# Mutating a nanobody against a KOW domain-containing protein

The surface this nanobody covers is a patch of strands with neighboring loops and helices, mixing hydrophobic side chains, exposed backbone and positive charges. It belongs to a KOW domain-containing protein from Veillonellaceae. Structures and outcomes here are computed, with each mutant's effect inferred from a predicted interface rather than measured.

Target: MDTVRIPVGMTVLSLAGKDKGRVYAVIGTAQGPYVYVADGRKYPKSDCKKKNCRHLRPLGPSANPDACRDDLHIRELVKKGQRNMTGEG

Starting nanobody: QVQLQESGGGLVQAGGSLRLSCAASGRSISTLSVGWFRQAPGKEREFVATIYSSDGSTYYTDSVKGRFTISRDNAKNTVYLQMNSLKPDDTAVYYCAATSGELGVPDTGKLYDYWGQGTQVTVSS

Structure prediction before any mutation:
Amino acid sequence: MDTVRIPVGMTVLSLAGKDKGRVYAVIGTAQGPYVYVADGRKYPKSDCKKKNCRHLRPLGPSANPDACRDDLHIRELVKKGQRNMTGEG
Amino acid sequence: QVQLQESGGGLVQAGGSLRLSCAASGRSISTLSVGWFRQAPGKEREFVATIYSSDGSTYYTDSVKGRFTISRDNAKNTVYLQMNSLKPDDTAVYYCAATSGELGVPDTGKLYDYWGQGTQVTVSS
Repeated sequence: MDTVRIPVGMTVLSLAGKDKGRVYAVIGTAQGPYVYVADGRKYPKSDCKKKNCRHLRPLGPSANPDACRDDLHIRELVKKGQRNMTGEG
Repeated sequence: QVQLQESGGGLVQAGGSLRLSCAASGRSISTLSVGWFRQAPGKEREFVATIYSSDGSTYYTDSVKGRFTISRDNAKNTVYLQMNSLKPDDTAVYYCAATSGELGVPDTGKLYDYWGQGTQVTVSS
């Protein structure tokens, strides 16, 4: 009935697991409730993580999907998401 | 469940052409974004080209732009890679790969859920 999909270009906060509190950009979707996420640093696009959407909180409006094409732009999206959480941006 | 089978590889002289095919079964190709990757001996697998399911738009790595064309034929459930002006550096095993998911970063192989077994392309000088 409800399949929560977080679109490519959205920044997200991890709510669970070893990486709780980390911010990522969604760079792809997978089957079921899963998405691929990257931060452009520890987890660049080439070493992205697969995460269940139920363990993620969207942080803001989705960016244009082209904004996730490389790690530089991914880092910029993640910085914006981090600022929104900390009240700095 | 999706299965992909590449064909069309072979030996060709530099400057020549080949057309690779990626036949899909288990699902309509119209619902899949399909990419080609290649791996030369002793090198990492690298991205070649993708055709998106959504609008049929295409994206190529720089070294093949103007020489390679990716296309699809929904009636035959097949994606093609037309390779022209081939160079010895194009020698590799070519793999097709596909995903039903939204593909934000087409050159990242991890985003592709289904992979073929590969077809050898050898370009002689």

Numbering is sequential along each chain. Mutations are in the binder, within its CDR3 loop unless noted, and each mutant is built on and compared with the incumbent, the best design so far.

## G101→H, L111→R, D113→T, Y114→N

When these mutations are modeled, the complex is greatly destabilized. No reliable pose emerges. Binder L111 had packed against target I27, G28 and Y36, a site probably ill suited to arginine's charge, and Y114 had hydrogen-bonded to target Q31. G101 and D113 only grazed the target.

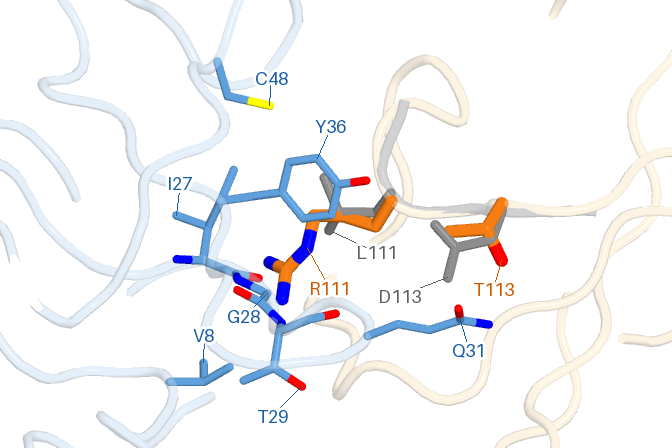
L111→R and D113→T overlaid on the earlier pose near target I27, Q31 and Y36, with old side chains gray, new ones orange and target residues blue. Dashes in these pictures mark polar contacts in a single prediction; the text goes by what most predictions agree on, which may be fewer bonds.

## E102→V, G104→S, P106→T, L111→F

Predicted binding suffers badly with this set. The model cannot place the mutant confidently. In the incumbent, E102 and G104 pair their backbones with target T29 and I27, while P106 brushes target R69. Disturbing that pairing or crowding the L111 site could be responsible.

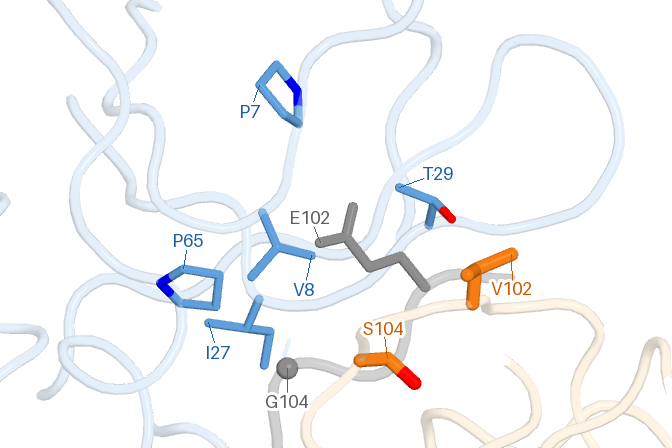
E102→V and G104→S overlaid on the earlier pose near target V8, I27 and T29.

## E102→F, L111→I

With this pair, the binder is predicted to hold the target less firmly. The pose shifts: F102 leaves target V8 and T29 for G28 and Y36, and I111 keeps only Y36. Binder L103 now pairs with T29 and T108 bonds to target K45, but G104 and K110 lose their hydrogen bonds. The original alignment seems to fit better.

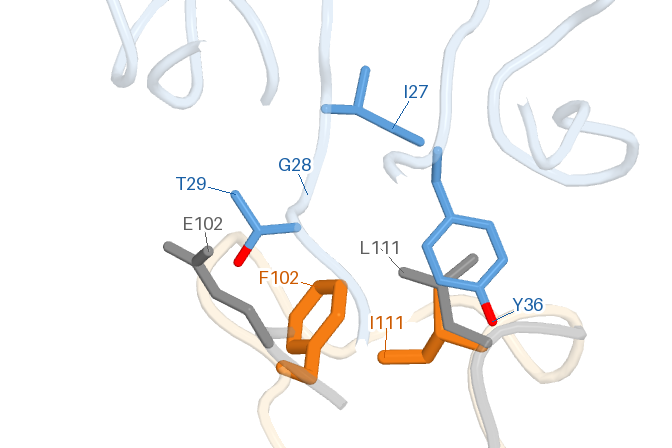
E102→F and L111→I near target G28, T29 and Y36, with the old binder overlaid on the new pose.

## L103→I, D113→E

When both are modeled, the complex is stabilized. Position 103 still only skims target I27. E113 packs against target Q31, which the shorter aspartate hardly reached, and binder V105 gains contact with target R69. Glutamate's reach is a plausible cause, though neither mutation is tested alone. This mutant becomes the incumbent.

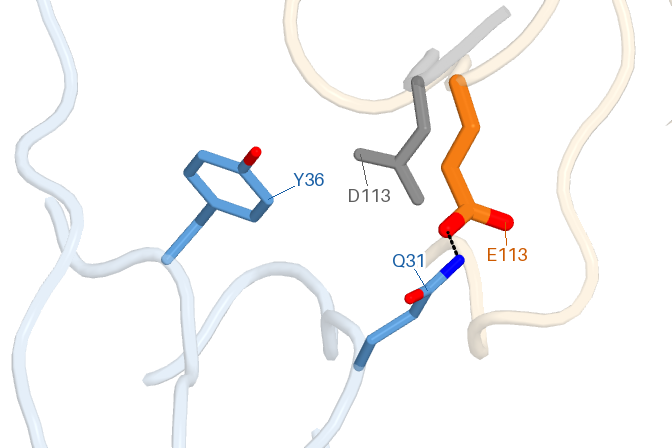
D113→E beside target Q31 and Y36.

## R27→N, Y52→F, Y59→G, V105→L

Computed binding suffers severely here. L105 keeps valine's target partners, I27, K45, C68 and R69, and binder position 27 in CDR1 makes no lasting contact either way. The visible losses are in CDR2: F52 lacks the hydroxyl to bond with target R69, and G59 has no ring to pack against it.

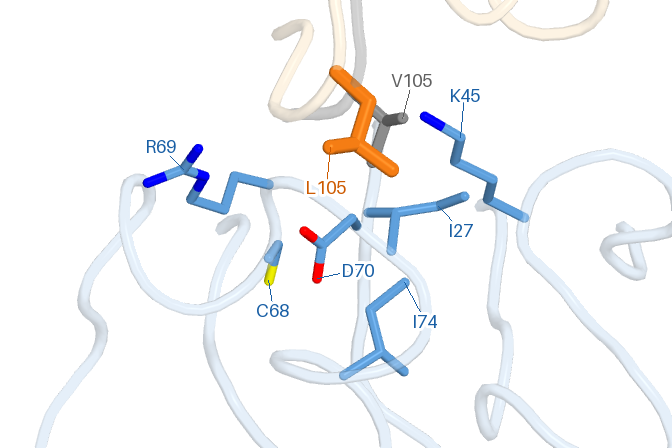
V105→L among target I27, K45, C68 and R69.

## Y59→F, G104→L

With these two, the modeled binder holds far less firmly. There is no dependable pose to inspect. Y59 in CDR2, which lay against target R69, loses its hydroxyl, while position 104, backbone-bonded to target I27, gains a bulky side chain. Their effects cannot be separated.

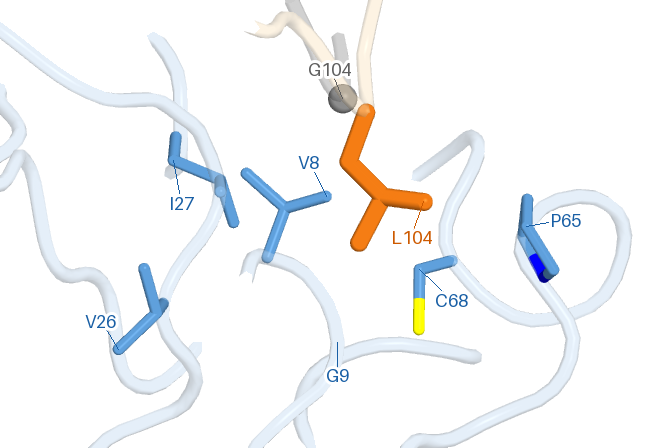
G104→L near target V8, I27, P65 and C68.

## G101→I, E102→S, T108→W, K110→L

When this group is modeled, the complex is strongly destabilized. Its placement is uncertain. Serine may be too short to replace E102 against target V8 and T29, and leucine cannot make K110's hydrogen bond to the backbone of target C48. Positions 101 and 108, previously marginal contacts, also grow considerably.

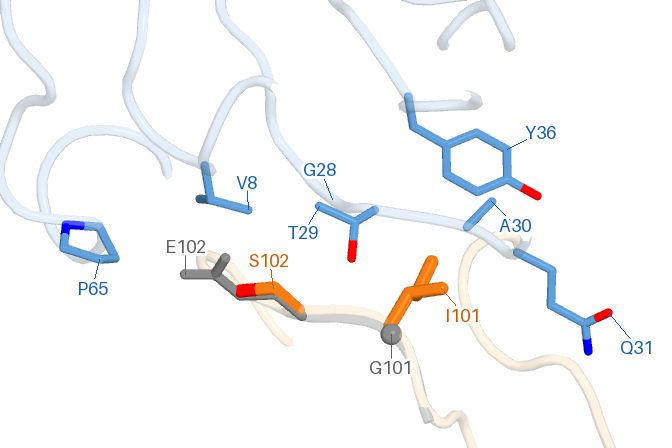
E102→S and G101→I overlaid on the earlier pose near target V8 and T29.

## Y59→W, S100→R, G104→S, L111→F

Predicted binding falls sharply with this combination. No convincing pose forms. S100 had no regular partner, but larger rings replace Y59 (CDR2) at target R69 and L111 at target I27, G28 and Y36. G104→S and L111→F also appeared together in an earlier loss, so their individual roles stay unresolved.

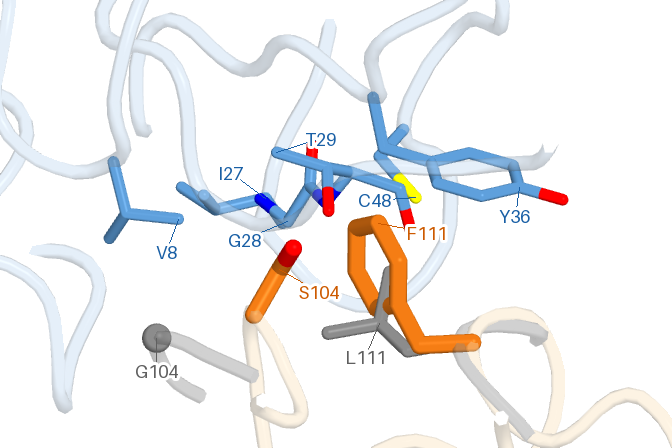
G104→S and L111→F overlaid on the earlier pose near target I27, G28 and Y36.

## T31→R, G104→L, V105→F, E113→D

With these mutations, the binder is expected to hold less firmly. L104 keeps the backbone bond and adds packing on target I27, P65 and C68, while F105 reaches target I74. However, D113 lets go of target Q31, E102 stops packing on target T29, and L111 loses target G28. These losses may outweigh the added hydrophobic contact. Binder position 31 in CDR1 stays unengaged.

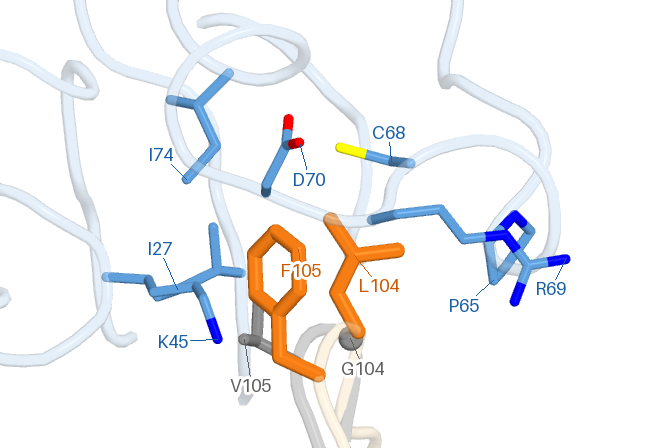
V105→F and G104→L near target I27, P65, C68 and I74.

## Y59→W, V105→T, P106→N, L111→I

When these substitutions are modeled, the complex is heavily destabilized. The mutant finds no trustworthy pose. Y59 (CDR2), V105 and P106 all packed on target R69, and V105 and L111 on target I27. Making positions 105 and 106 polar while removing proline's rigidity may undermine that packing.

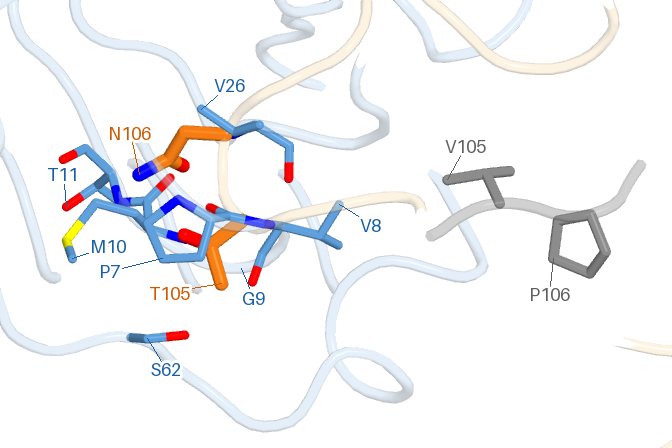
V105→T and P106→N overlaid on the earlier pose, with target P7, V8 and V26 drawn.

## Y52→P, S100→T, I103→V, D107→S

Modeled binding deteriorates greatly with this set. The pose is unresolved. Positions 100 and 103 had little or no contact, so likelier causes are removing the CDR2 tyrosine that bonded to target R69 and the charge behind D107's salt bridge with target K45.

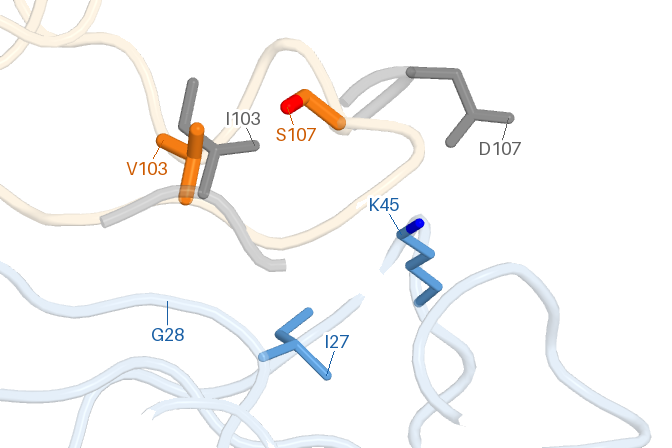
D107→S and I103→V near target K45 and I27.

## S33→N, S100→M, G104→L, K110→R

With these mutations, the binder is predicted to hold more firmly. M100 reaches target Q31, where serine had no steady contact. L104 retains glycine's backbone bond and nestles against target V8, I27, P65 and C68, a largely hydrophobic patch suited to leucine. R110 gives up lysine's hydrogen bond but packs on target Y36 as well as C48. Position 33 in CDR1 remains unengaged.

Added packing probably explains the gain, but L104 also appeared in two losing mutants and cannot be credited alone. All four mutations pass into the new incumbent.

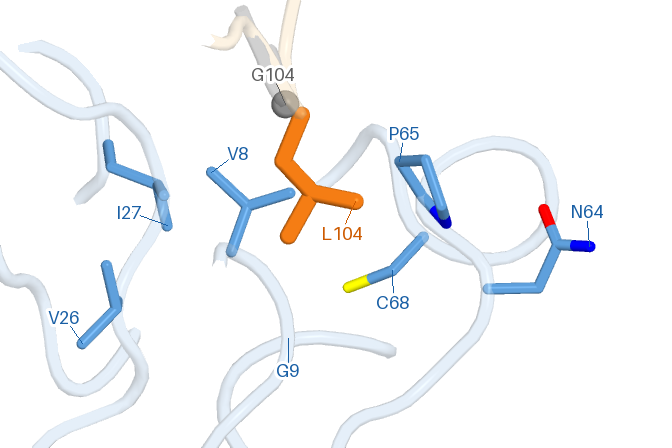
G104→L among target V8, I27, P65 and C68.

## Y59→R, T99→I, E102→D, L111→I

When this set is modeled, the complex is severely destabilized. No pose is credible. R59 in CDR2 would put a positive charge beside target R69, and D102 may be too short for glutamate's hydrogen bond to the backbone of target V8. I111 reshapes an established packing residue, whereas T99 only brushed target T29.

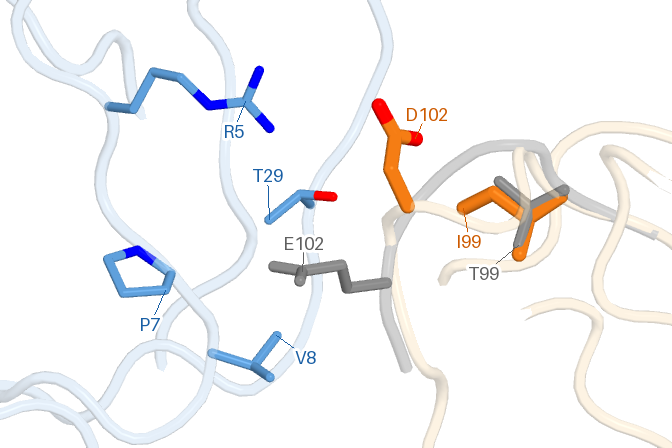
E102→D and T99→I overlaid on the earlier pose near target V8 and T29.

## D107→N, Y114→I

Predicted binding suffers with this pair. N107 reduces the salt bridge with target K45 to a hydrogen bond, and I114 cannot make tyrosine's bond to target Q31. Binder E113 also gives up its Q31 bond, engaging target Y36 and K50 instead, which apparently does not compensate.

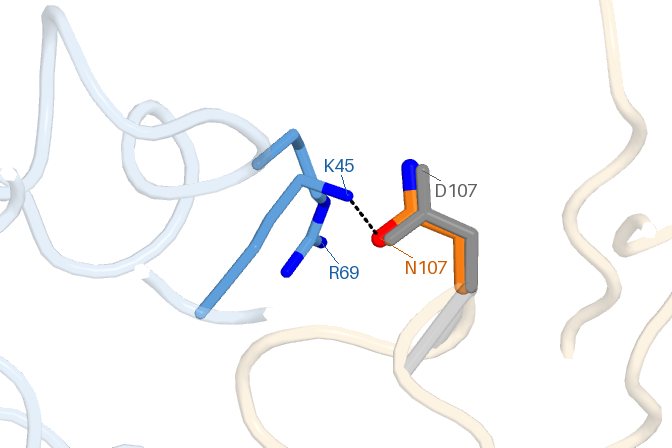
D107→N near target K45 and R69.

## G101→T, P106→Q, R110→Y, Y114→T

With these changes, the computed hold is much weaker. The model settles on no clear pose. G101 only grazed target T29, but the others replace working contacts: P106 with target R69, R110 with target Y36 and C48, and Y114 with target Q31. Any could contribute.

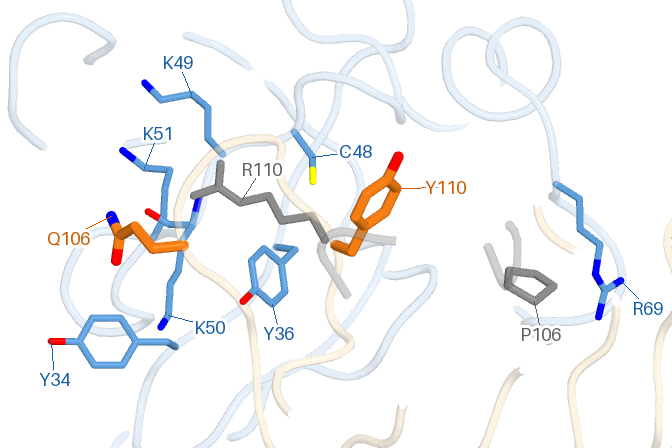
R110→Y and P106→Q overlaid on the earlier pose near target Y36, C48 and R69.

## Y59→F, I103→T

When this pair is modeled, the complex is greatly destabilized. F59 in CDR2 no longer rests on target R69, while T103 is as peripheral as isoleucine was. Binder E102 loses its bond to target V8, and L111 its contact with target G28. Both Y59→F mutants fare very poorly, suggesting that the hydroxyl matters, though the contacts do not show why.

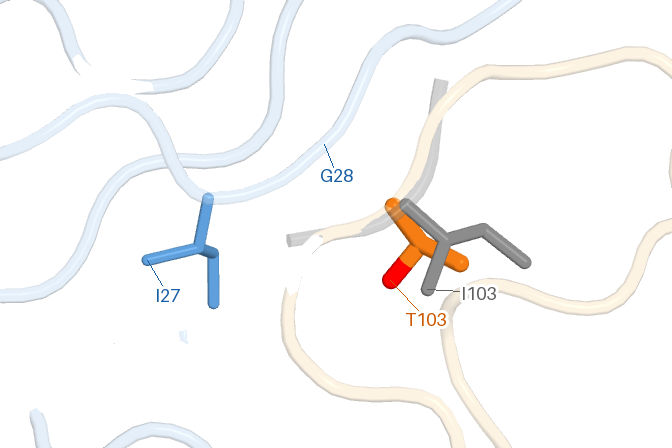
I103→T beside target I27 and G28.

## What the predictions favor

The best design carries S33→N, S100→M, L103→I, G104→L, K110→R and D113→E. It is predicted to bind far better than the start, with a moderately confident interface.

Final nanobody: QVQLQESGGGLVQAGGSLRLSCAASGRSISTLNVGWFRQAPGKEREFVATIYSSDGSTYYTDSVKGRFTISRDNAKNTVYLQMNSLKPDDTAVYYCAATMGEILVPDTGRLYEYWGQGTQVTVSS

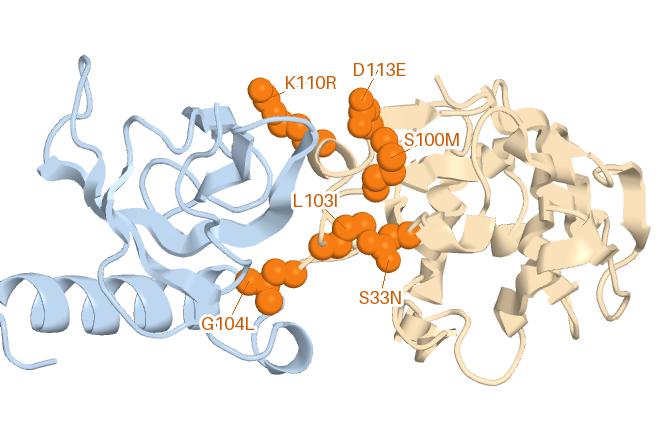
The final complex, target pale blue and binder pale orange, with side chains that differ from the start as orange spheres.

The predictions favor a CDR3 that pairs its backbone with the target's strand, through E102 at T29 and position 104 at I27. Aliphatic side chains L104, V105 and L111 surround target I27, and long ones, M100 and R110, reach target Q31 and Y36. Target K45 suits an acid at 107, and Q31 suits hydrogen bonds from E113 and Y114. Target R69 takes packing from Y59 and P106.

The models argue against replacing Y59, E102 or L111, even conservatively, and against neutralizing D107 or removing the polar contacts with target Q31. Every such mutant loses ground, although each carries other mutations, so these remain inferences about individual positions.